Target, a FeoA-like domain protein from Bacteroidota: MQIKIHLCGKQVKLTQLAIGQIARIASVGESPFKEKLQEMGCVAGVLIKPILKAPFGDPIAYELEEYTLSMRRNEADSILVKPLDPLFNPS

Starting binder, a nanobody: QVQLQESGGGLVQAGGSLRLSCAVSGITISDYNMYWYRQAPGKQRELVAIIYRTGRTHYADSAKGRFTISRDNTKNTVYLQMDNLKPEDTAVYYCNASDRTNEYWGQGTQVTVSS

Folding the sequences together gives this model.
Amino acid sequence: MQIKIHLCGKQVKLTQLAIGQIARIASVGESPFKEKLQEMGCVAGVLIKPILKAPFGDPIAYELEEYTLSMRRNEADSILVKPLDPLFNPS
Amino acid sequence: QVQLQESGGGLVQAGGSLRLSCAVSGITISDYNMYWYRQAPGKQRELVAIIYRTGRTHYADSAKGRFTISRDNTKNTVYLQMDNLKPEDTAVYYCNASDRTNEYWGQGTQVTVSS
């Protein structure tokens, strides 16, 4: 018997992820950037991970499944994600 | 019918190695991101490793440098090579396949690392 286990992970804003913390996009909320973000591949179900923060904390480079995308906090704030590893310890 | 069947678990001394396999039928693994998770008694299930459709990999901090995820698309099989095993690695290990809409789980294989 194959058990489908729901990973009951809290949704957080994409901007709340620590560098190296992998998550799945849950939704892209309403914002002036929504269509742009979706055209660039930020859609529900896609894996995303912040990999590099600019010296003043903005913008942040995010690794998506097939490419890297730089986003400013005001662009990323409407994206909700579910972290894949709730025990992640930022180093 | 989609089936993920893990194998290769067992009892091993600390410092030893095991190789887990996940034989997959009913889907083509190169269309999916493939995952290993583990769950120890009384603990939450945690991510161990991902191999993306593209072949890129991601490792949890606990696995980096010791574990290697790989796949053989011709055998439709995913592997987890586990080296330098520690008692903390004792858990049931689960294989998972997912894309944007579908998620499939195996039944798990027990790994026990004795001190």

The nanobody starts on a site where the target's hydrophobic I22 and L47 lie among basic R24 and K49 and acidic E63, E65 and E66. Residues are numbered sequentially along each chain, not by an antibody scheme, and every mutation is in the binder. All complexes here are computer models, and all binding outcomes are predictions drawn from them, not measurements.

## Design 1

N33 in CDR1 hydrogen-bonds to target E65, and Y35 bonds to target R24 while resting on target L47. R56 in CDR2 forms a salt bridge with target E63 and bonds to the nearby backbone. Does N33R/Y35W/R56K improve predicted binding?

No, it is far worse, and the model finds no reliable placement. Two larger side chains may crowd the interface, though the shorter K56 could also matter. The starting design stays.

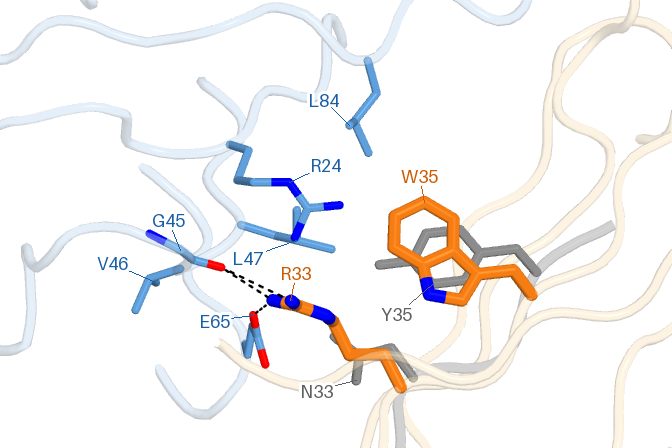
N33R/Y35W near target R24, L47 and E65, with old side chains gray, new ones orange and target residues blue. Throughout, dashed lines are the polar contacts of just the one model drawn; the description keeps to bonds found in a majority of the models.

## Design 2

Y52 lies against target L47 and E65, H58 contacts target I22 and K49, and R100 in CDR3 bonds to the backbone of target A44. Is predicted binding preserved in Y52N/H58L/R100S?

No, it falls sharply, leaving the binder's position uncertain. Removing two rings and a long side chain probably strips away too much contact.

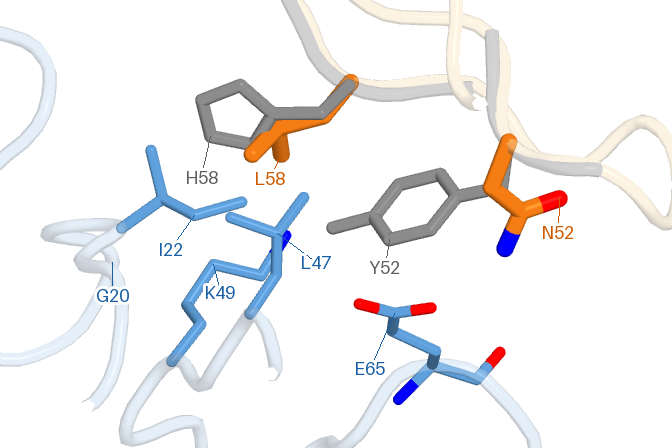
H58L/Y52N laid onto the earlier pose, near target I22, L47, K49 and E65.

## Design 3

D31 has no steady partner, while Y35 and S98 both hydrogen-bond to target R24. Is the target predicted to be bound less tightly after D31N/Y35F/S98D?

No, more tightly. F35 keeps its contact with target L47, D98 forms a salt bridge with R24, and N31 remains unengaged. The binder's L47 also meets target L84, although R100 loses its bond to target A44. The new charge pair and a less polar ring could both help. This becomes the best design so far.

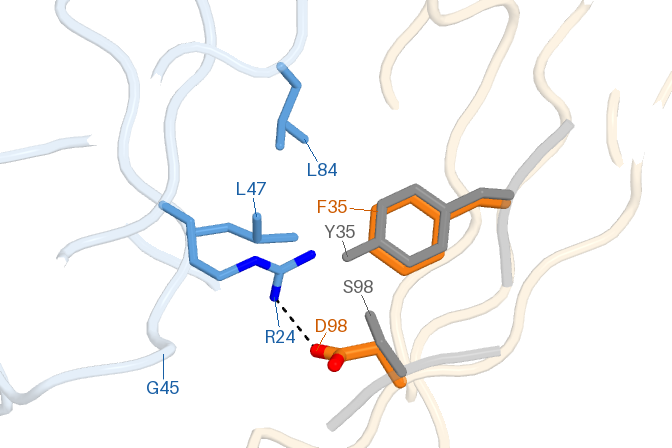
Y35F/S98D near target R24, L47 and L84.

## Design 4

N33 bonds to target E65, I50 touches target L47, and D98 pairs with target R24. Does N33S/I50W/D98S gain or lose predicted affinity against design 3?

It gains. S33 keeps the E65 bond, W50 lies against target I22 and K49, and the restored S98 bonds to R24 through both side chain and backbone. Binder Y37 and Y52 add bonds to target L84 and E63, while H58 loses its I22 contact and K49 bond. The broad tryptophan ring plausibly covers this patch better, though its effect is not isolated. Design 4 is now the best design so far and the base for further mutations.

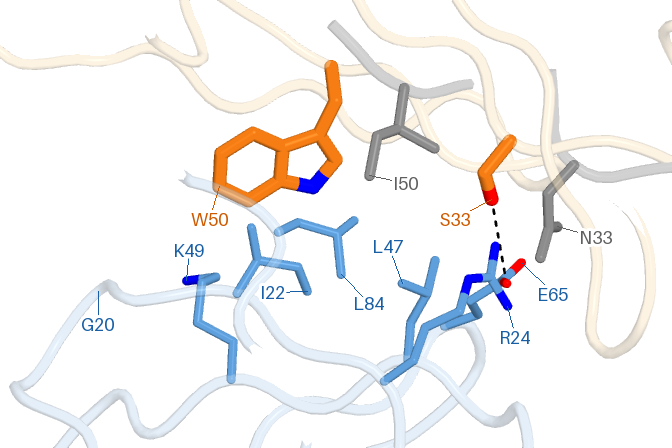
I50W/N33S near target I22, L47, K49 and E65.

## Design 5

F35 now rests on target L47 and L84, T54 grazes target E65 and E66, and S98 holds target R24. Would you expect F35M/T54N/S98D to be enhancing, neutral or detrimental?

It is predicted to be strongly detrimental, with no dependable complex. D98 was accommodated in design 3, so suspicion leans toward the flexible methionine replacing a flat ring, although the surroundings have changed since then.

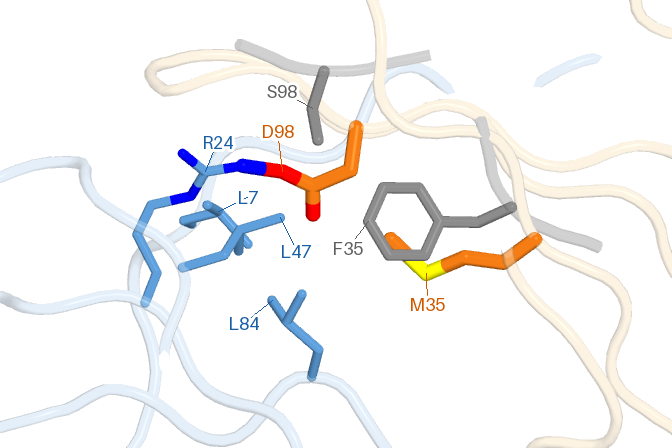
F35M/S98D near target R24, L47 and L84.

## Design 6

H58 touches target K49 and bonds to target E63. The backbone of D99 bonds to target R24, and T101 brushes target K4. Does H58K/D99R/T101S make the modelled binding stronger?

No, much weaker. K58 forms a salt bridge with E63 but sits near positive K49, R99 hardly reaches R24, and S101 has no steady contact. The binder shifts, and S33 loses its bond to target E65. Placing positive charges beside the target's own probably outweighs the new salt bridge.

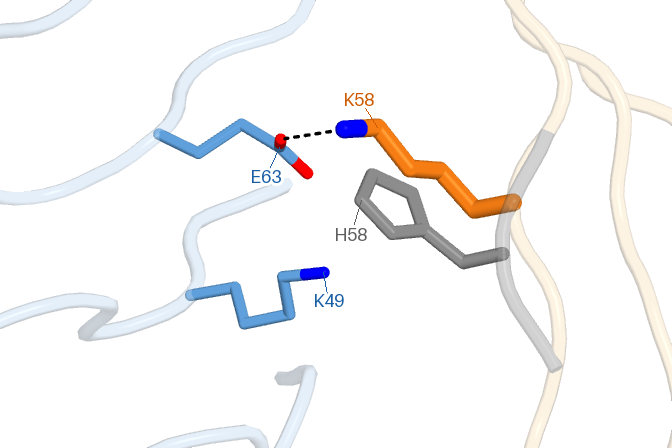
H58K near target K49 and E63.

## Design 7

T54 skims target E65 and E66, D99 makes its backbone bond to target R24, and R100 bonds to target A44 while lying on G45. Is binding expected to survive T54P/D99P/R100K intact?

No, the prediction drops steeply. P54 settles against E66 and K100 stays on G45, but the bonds from positions 99 and 100 disappear. Proline restricts the backbone and may keep CDR3 from fitting around R24.

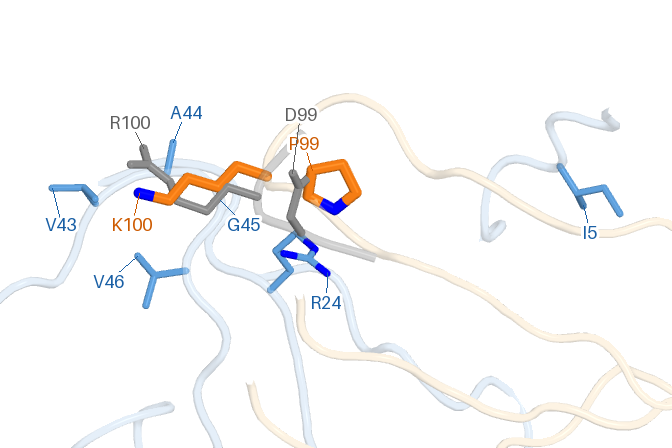
R100K/D99P near target R24, A44 and G45.

## Design 8

S33 bonds to target E65, F35 covers target L47 and L84, and E103 lightly touches target I3, K4 and I5. Will S33Y/F35M/E103Q loosen predicted binding?

Yes, greatly, and no convincing pose emerges. As in design 1, a bulky residue at 33 may not fit. F35M, shared with design 5, is another suspect.

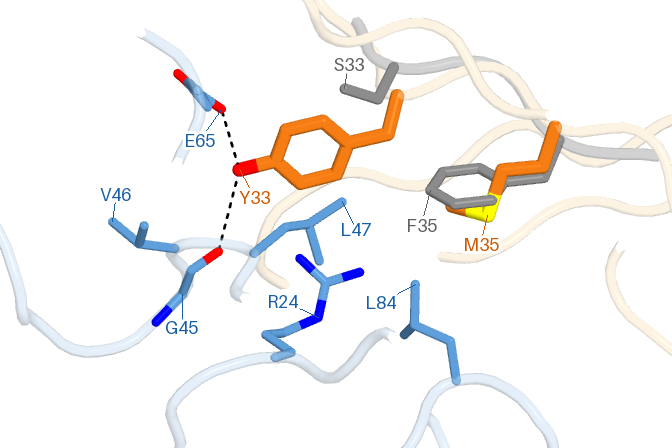
S33Y/F35M near target L47, E65 and L84.

## Design 9

F35 sits on the two target leucines, and E103 is peripheral. Y52 now spans target I22, L47, E63 and E65, hydrogen-bonding to E63. Does predicted affinity rise or fall with F35Y/Y52N/E103Y?

It falls a long way, and the binder cannot be placed with confidence. Y52N, also present in design 2, is a likely contributor, since asparagine cannot cover the same surface.

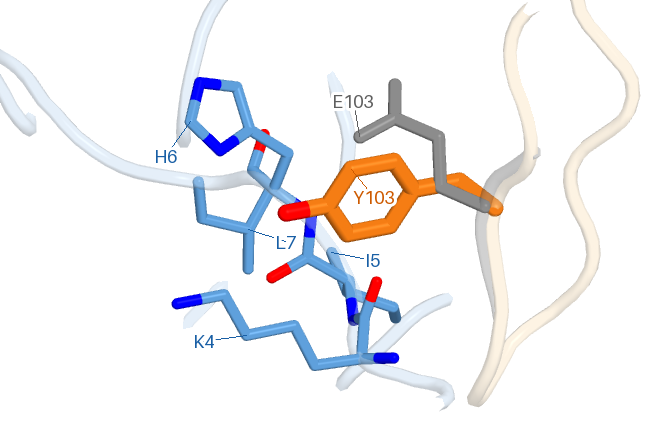
E103Y laid onto the earlier pose, near target K4, I5, H6 and L7.

## Design 10

R53 forms a salt bridge with target E65, S98 bonds to target R24, and N102 grazes target K4. Is the predicted effect of R53Y/S98T/N102R enhancing, neutral or detrimental?

About neutral. Y53 lies along target E65 and E66 and bonds to E66, T98 keeps a side-chain bond to R24, and R102 finds no steady partner. T54 adds a bond to the E65 backbone. These contacts may offset the lost salt bridge, but design 4 remains the best design so far.

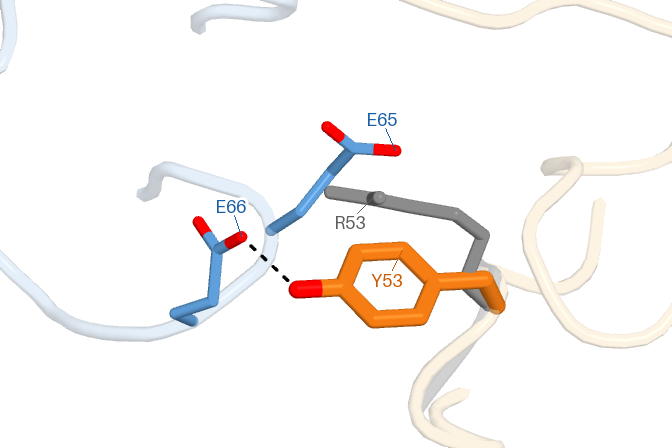
R53Y near target E65 and E66.

## Design 11

Y52 stretches from target I22 and L47 to the glutamates, S98 holds target R24, and T101 just reaches target K4. Does Y52I/S98Q/T101P bind better in the model?

No, far worse, with no trustworthy pose. Isoleucine is hydrophobic but lacks the ring's flat face and reach. The longer Q98 and rigid P101 could also disturb CDR3.

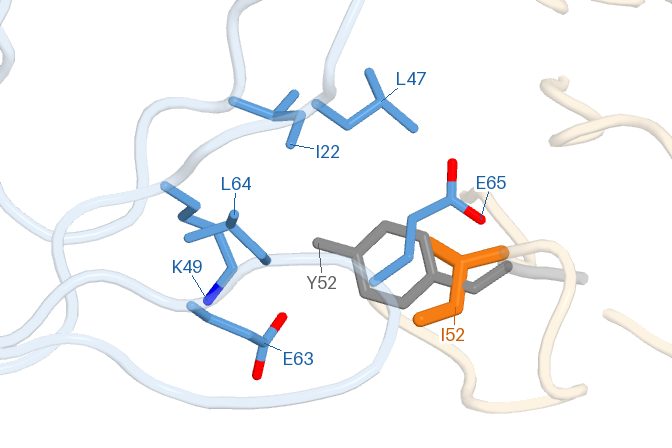
Y52I laid onto the earlier pose, near target I22, L47, E63 and E65.

## Design 12

Y52 is central to the contact, whereas T101 and Y104 only brush target K4 and I3. Does Y52H/T101I/Y104F preserve predicted binding?

No, it is greatly reduced, and the complex is uncertain. Because the other two positions contribute so little contact, the smaller, more polar histidine is the likeliest cause.

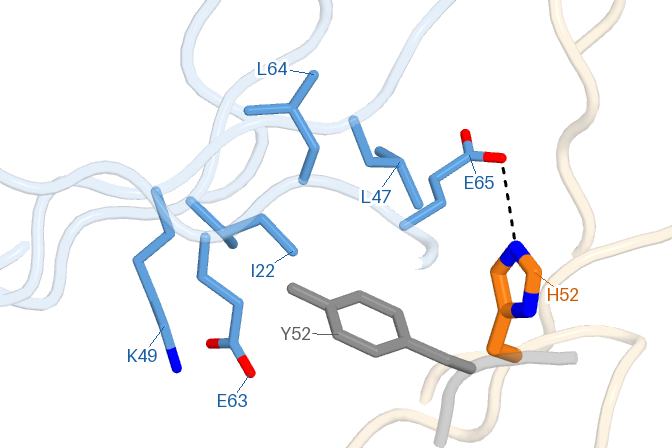
Y52H near target I22, L47, E63 and E65.

## Design 13

R53 pairs with target E65, S98 bonds to target R24, and R100 bonds to target A44. Should we expect weaker binding after R53K/S98P/R100Y?

Yes, the prediction is much weaker. K53 keeps the salt bridge, but P98 loses steady contact with the target, and Y100 lies on target A44 and G45 without a hydrogen bond. The damage therefore seems to lie in CDR3.

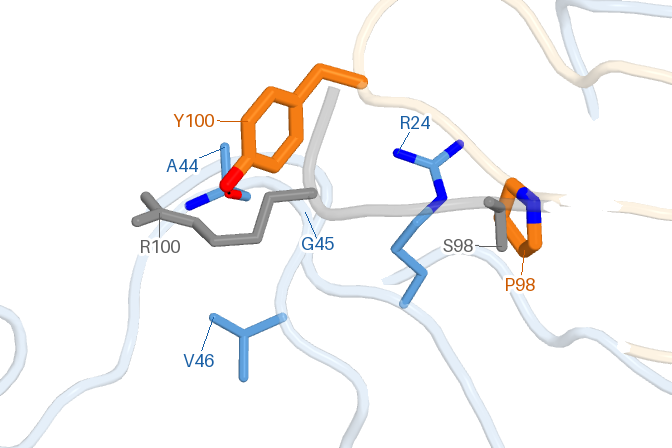
R100Y/S98P near target R24, A44 and G45, with the old binder laid onto the new pose.

## Design 14

Y52 bonds to target E63, R53 pairs with target E65, and Y104 skims target I3. Does Y52F/R53F/Y104W gain or lose computed affinity?

It loses, though less severely than the other designs altering Y52. F52 keeps all of tyrosine's packing partners but cannot bond to E63. F53 rests on target E65 and E66 without a salt bridge, and W104 meets target Q2. The retained ring probably limits the cost of losing those polar contacts.

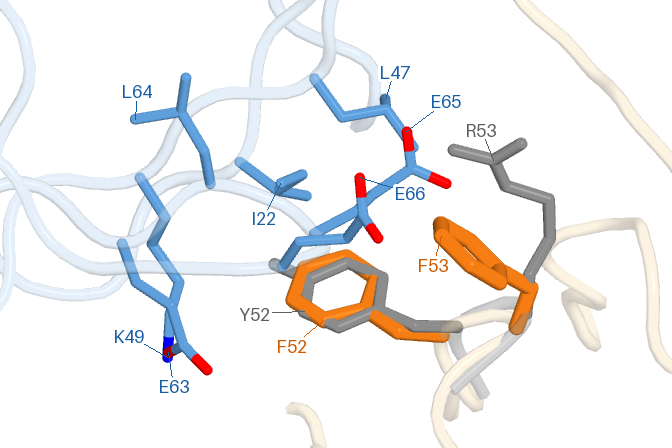
Y52F/R53F near target I22, L47, E63, E65 and E66.

## Design 15

F35 touches target L47 and L84, W50 covers target I22 and K49, and E103 grazes the target's N-terminal stretch. How would you classify the predicted effect of F35Y/W50I/E103Q?

It is heavily detrimental. Y35 and I50 return to their starting contacts, and Q103 has no steady partner. The binder shifts, losing the bonds from S33 to target E65 and from Y37 to target L84. This suggests that F35, W50 or both help seat it.

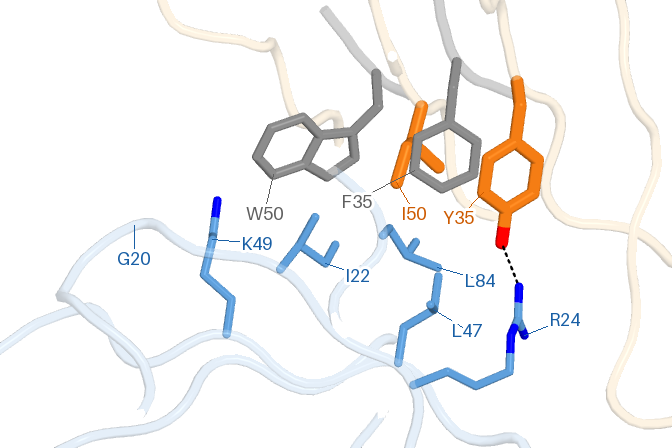
F35Y/W50I near target I22, R24, L47, K49 and L84.

## Design 16

R100 engages target A44 and G45, while N102 and Y104 lightly touch target K4 and I3. Does R100Y/N102D/Y104F strengthen predicted binding?

No, it weakens it greatly. D102 gains a salt bridge with K4, and F104 remains marginal. Y100 rests on target G45 and V46 without the A44 bond, and S98 loses its backbone bond to target R24. A peripheral charge pair apparently cannot compensate for disturbing this part of CDR3.

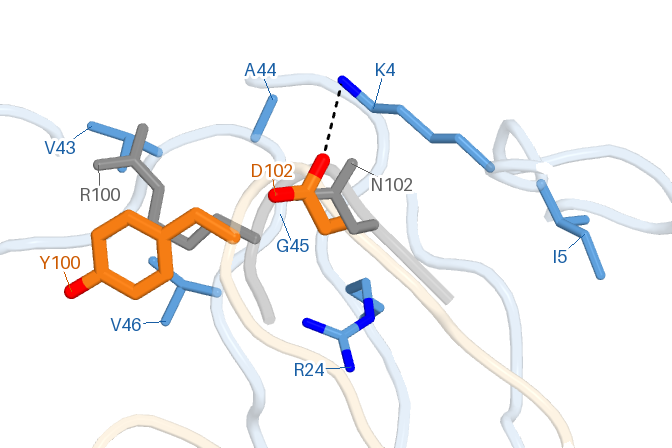
R100Y/N102D near target K4, R24, A44, G45 and V46.

## What the target wants

The best overall is design 4, which carries D31N/N33S/Y35F/I50W and is predicted to bind far better than the start, with a confidently modelled interface.

Its sequence: QVQLQESGGGLVQAGGSLRLSCAVSGITISNYSMFWYRQAPGKQRELVAWIYRTGRTHYADSAKGRFTISRDNTKNTVYLQMDNLKPEDTAVYYCNASDRTNEYWGQGTQVTVSS

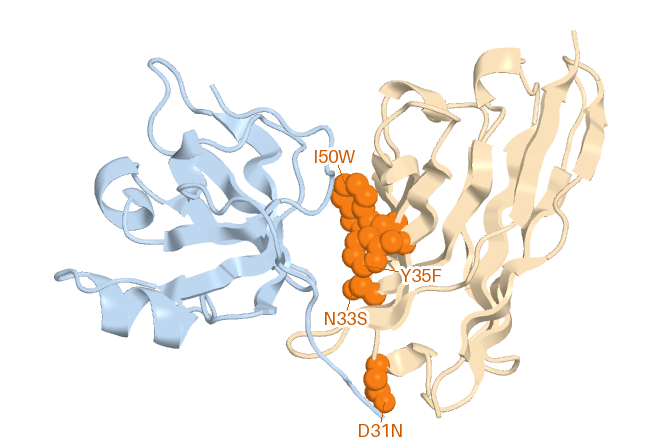
The final complex, with the target pale blue, the binder pale orange and side chains that differ from the start as orange spheres.

Since mutations always came in groups, individual preferences are inferences. The predictions favor an aromatic center: F35 on target L47 and L84, W50 on target I22 and K49, and Y52 reaching across target I22 and L47 to bond with E63.

Around it, they favor a small polar residue at 33 for target E65, R56 and H58 for target E63, and S98 with the D99 backbone for target R24. Position 53 appears to accept arginine or tyrosine, and 98 threonine or, in an earlier setting, aspartate. R100 is worth keeping beside target A44 and G45, as every design replacing it fares far worse in the models.

The predictions argue against bulk at 33, methionine at 35, smaller side chains at 52, proline at 98 or 99, and added positive charge beside target R24 or K49.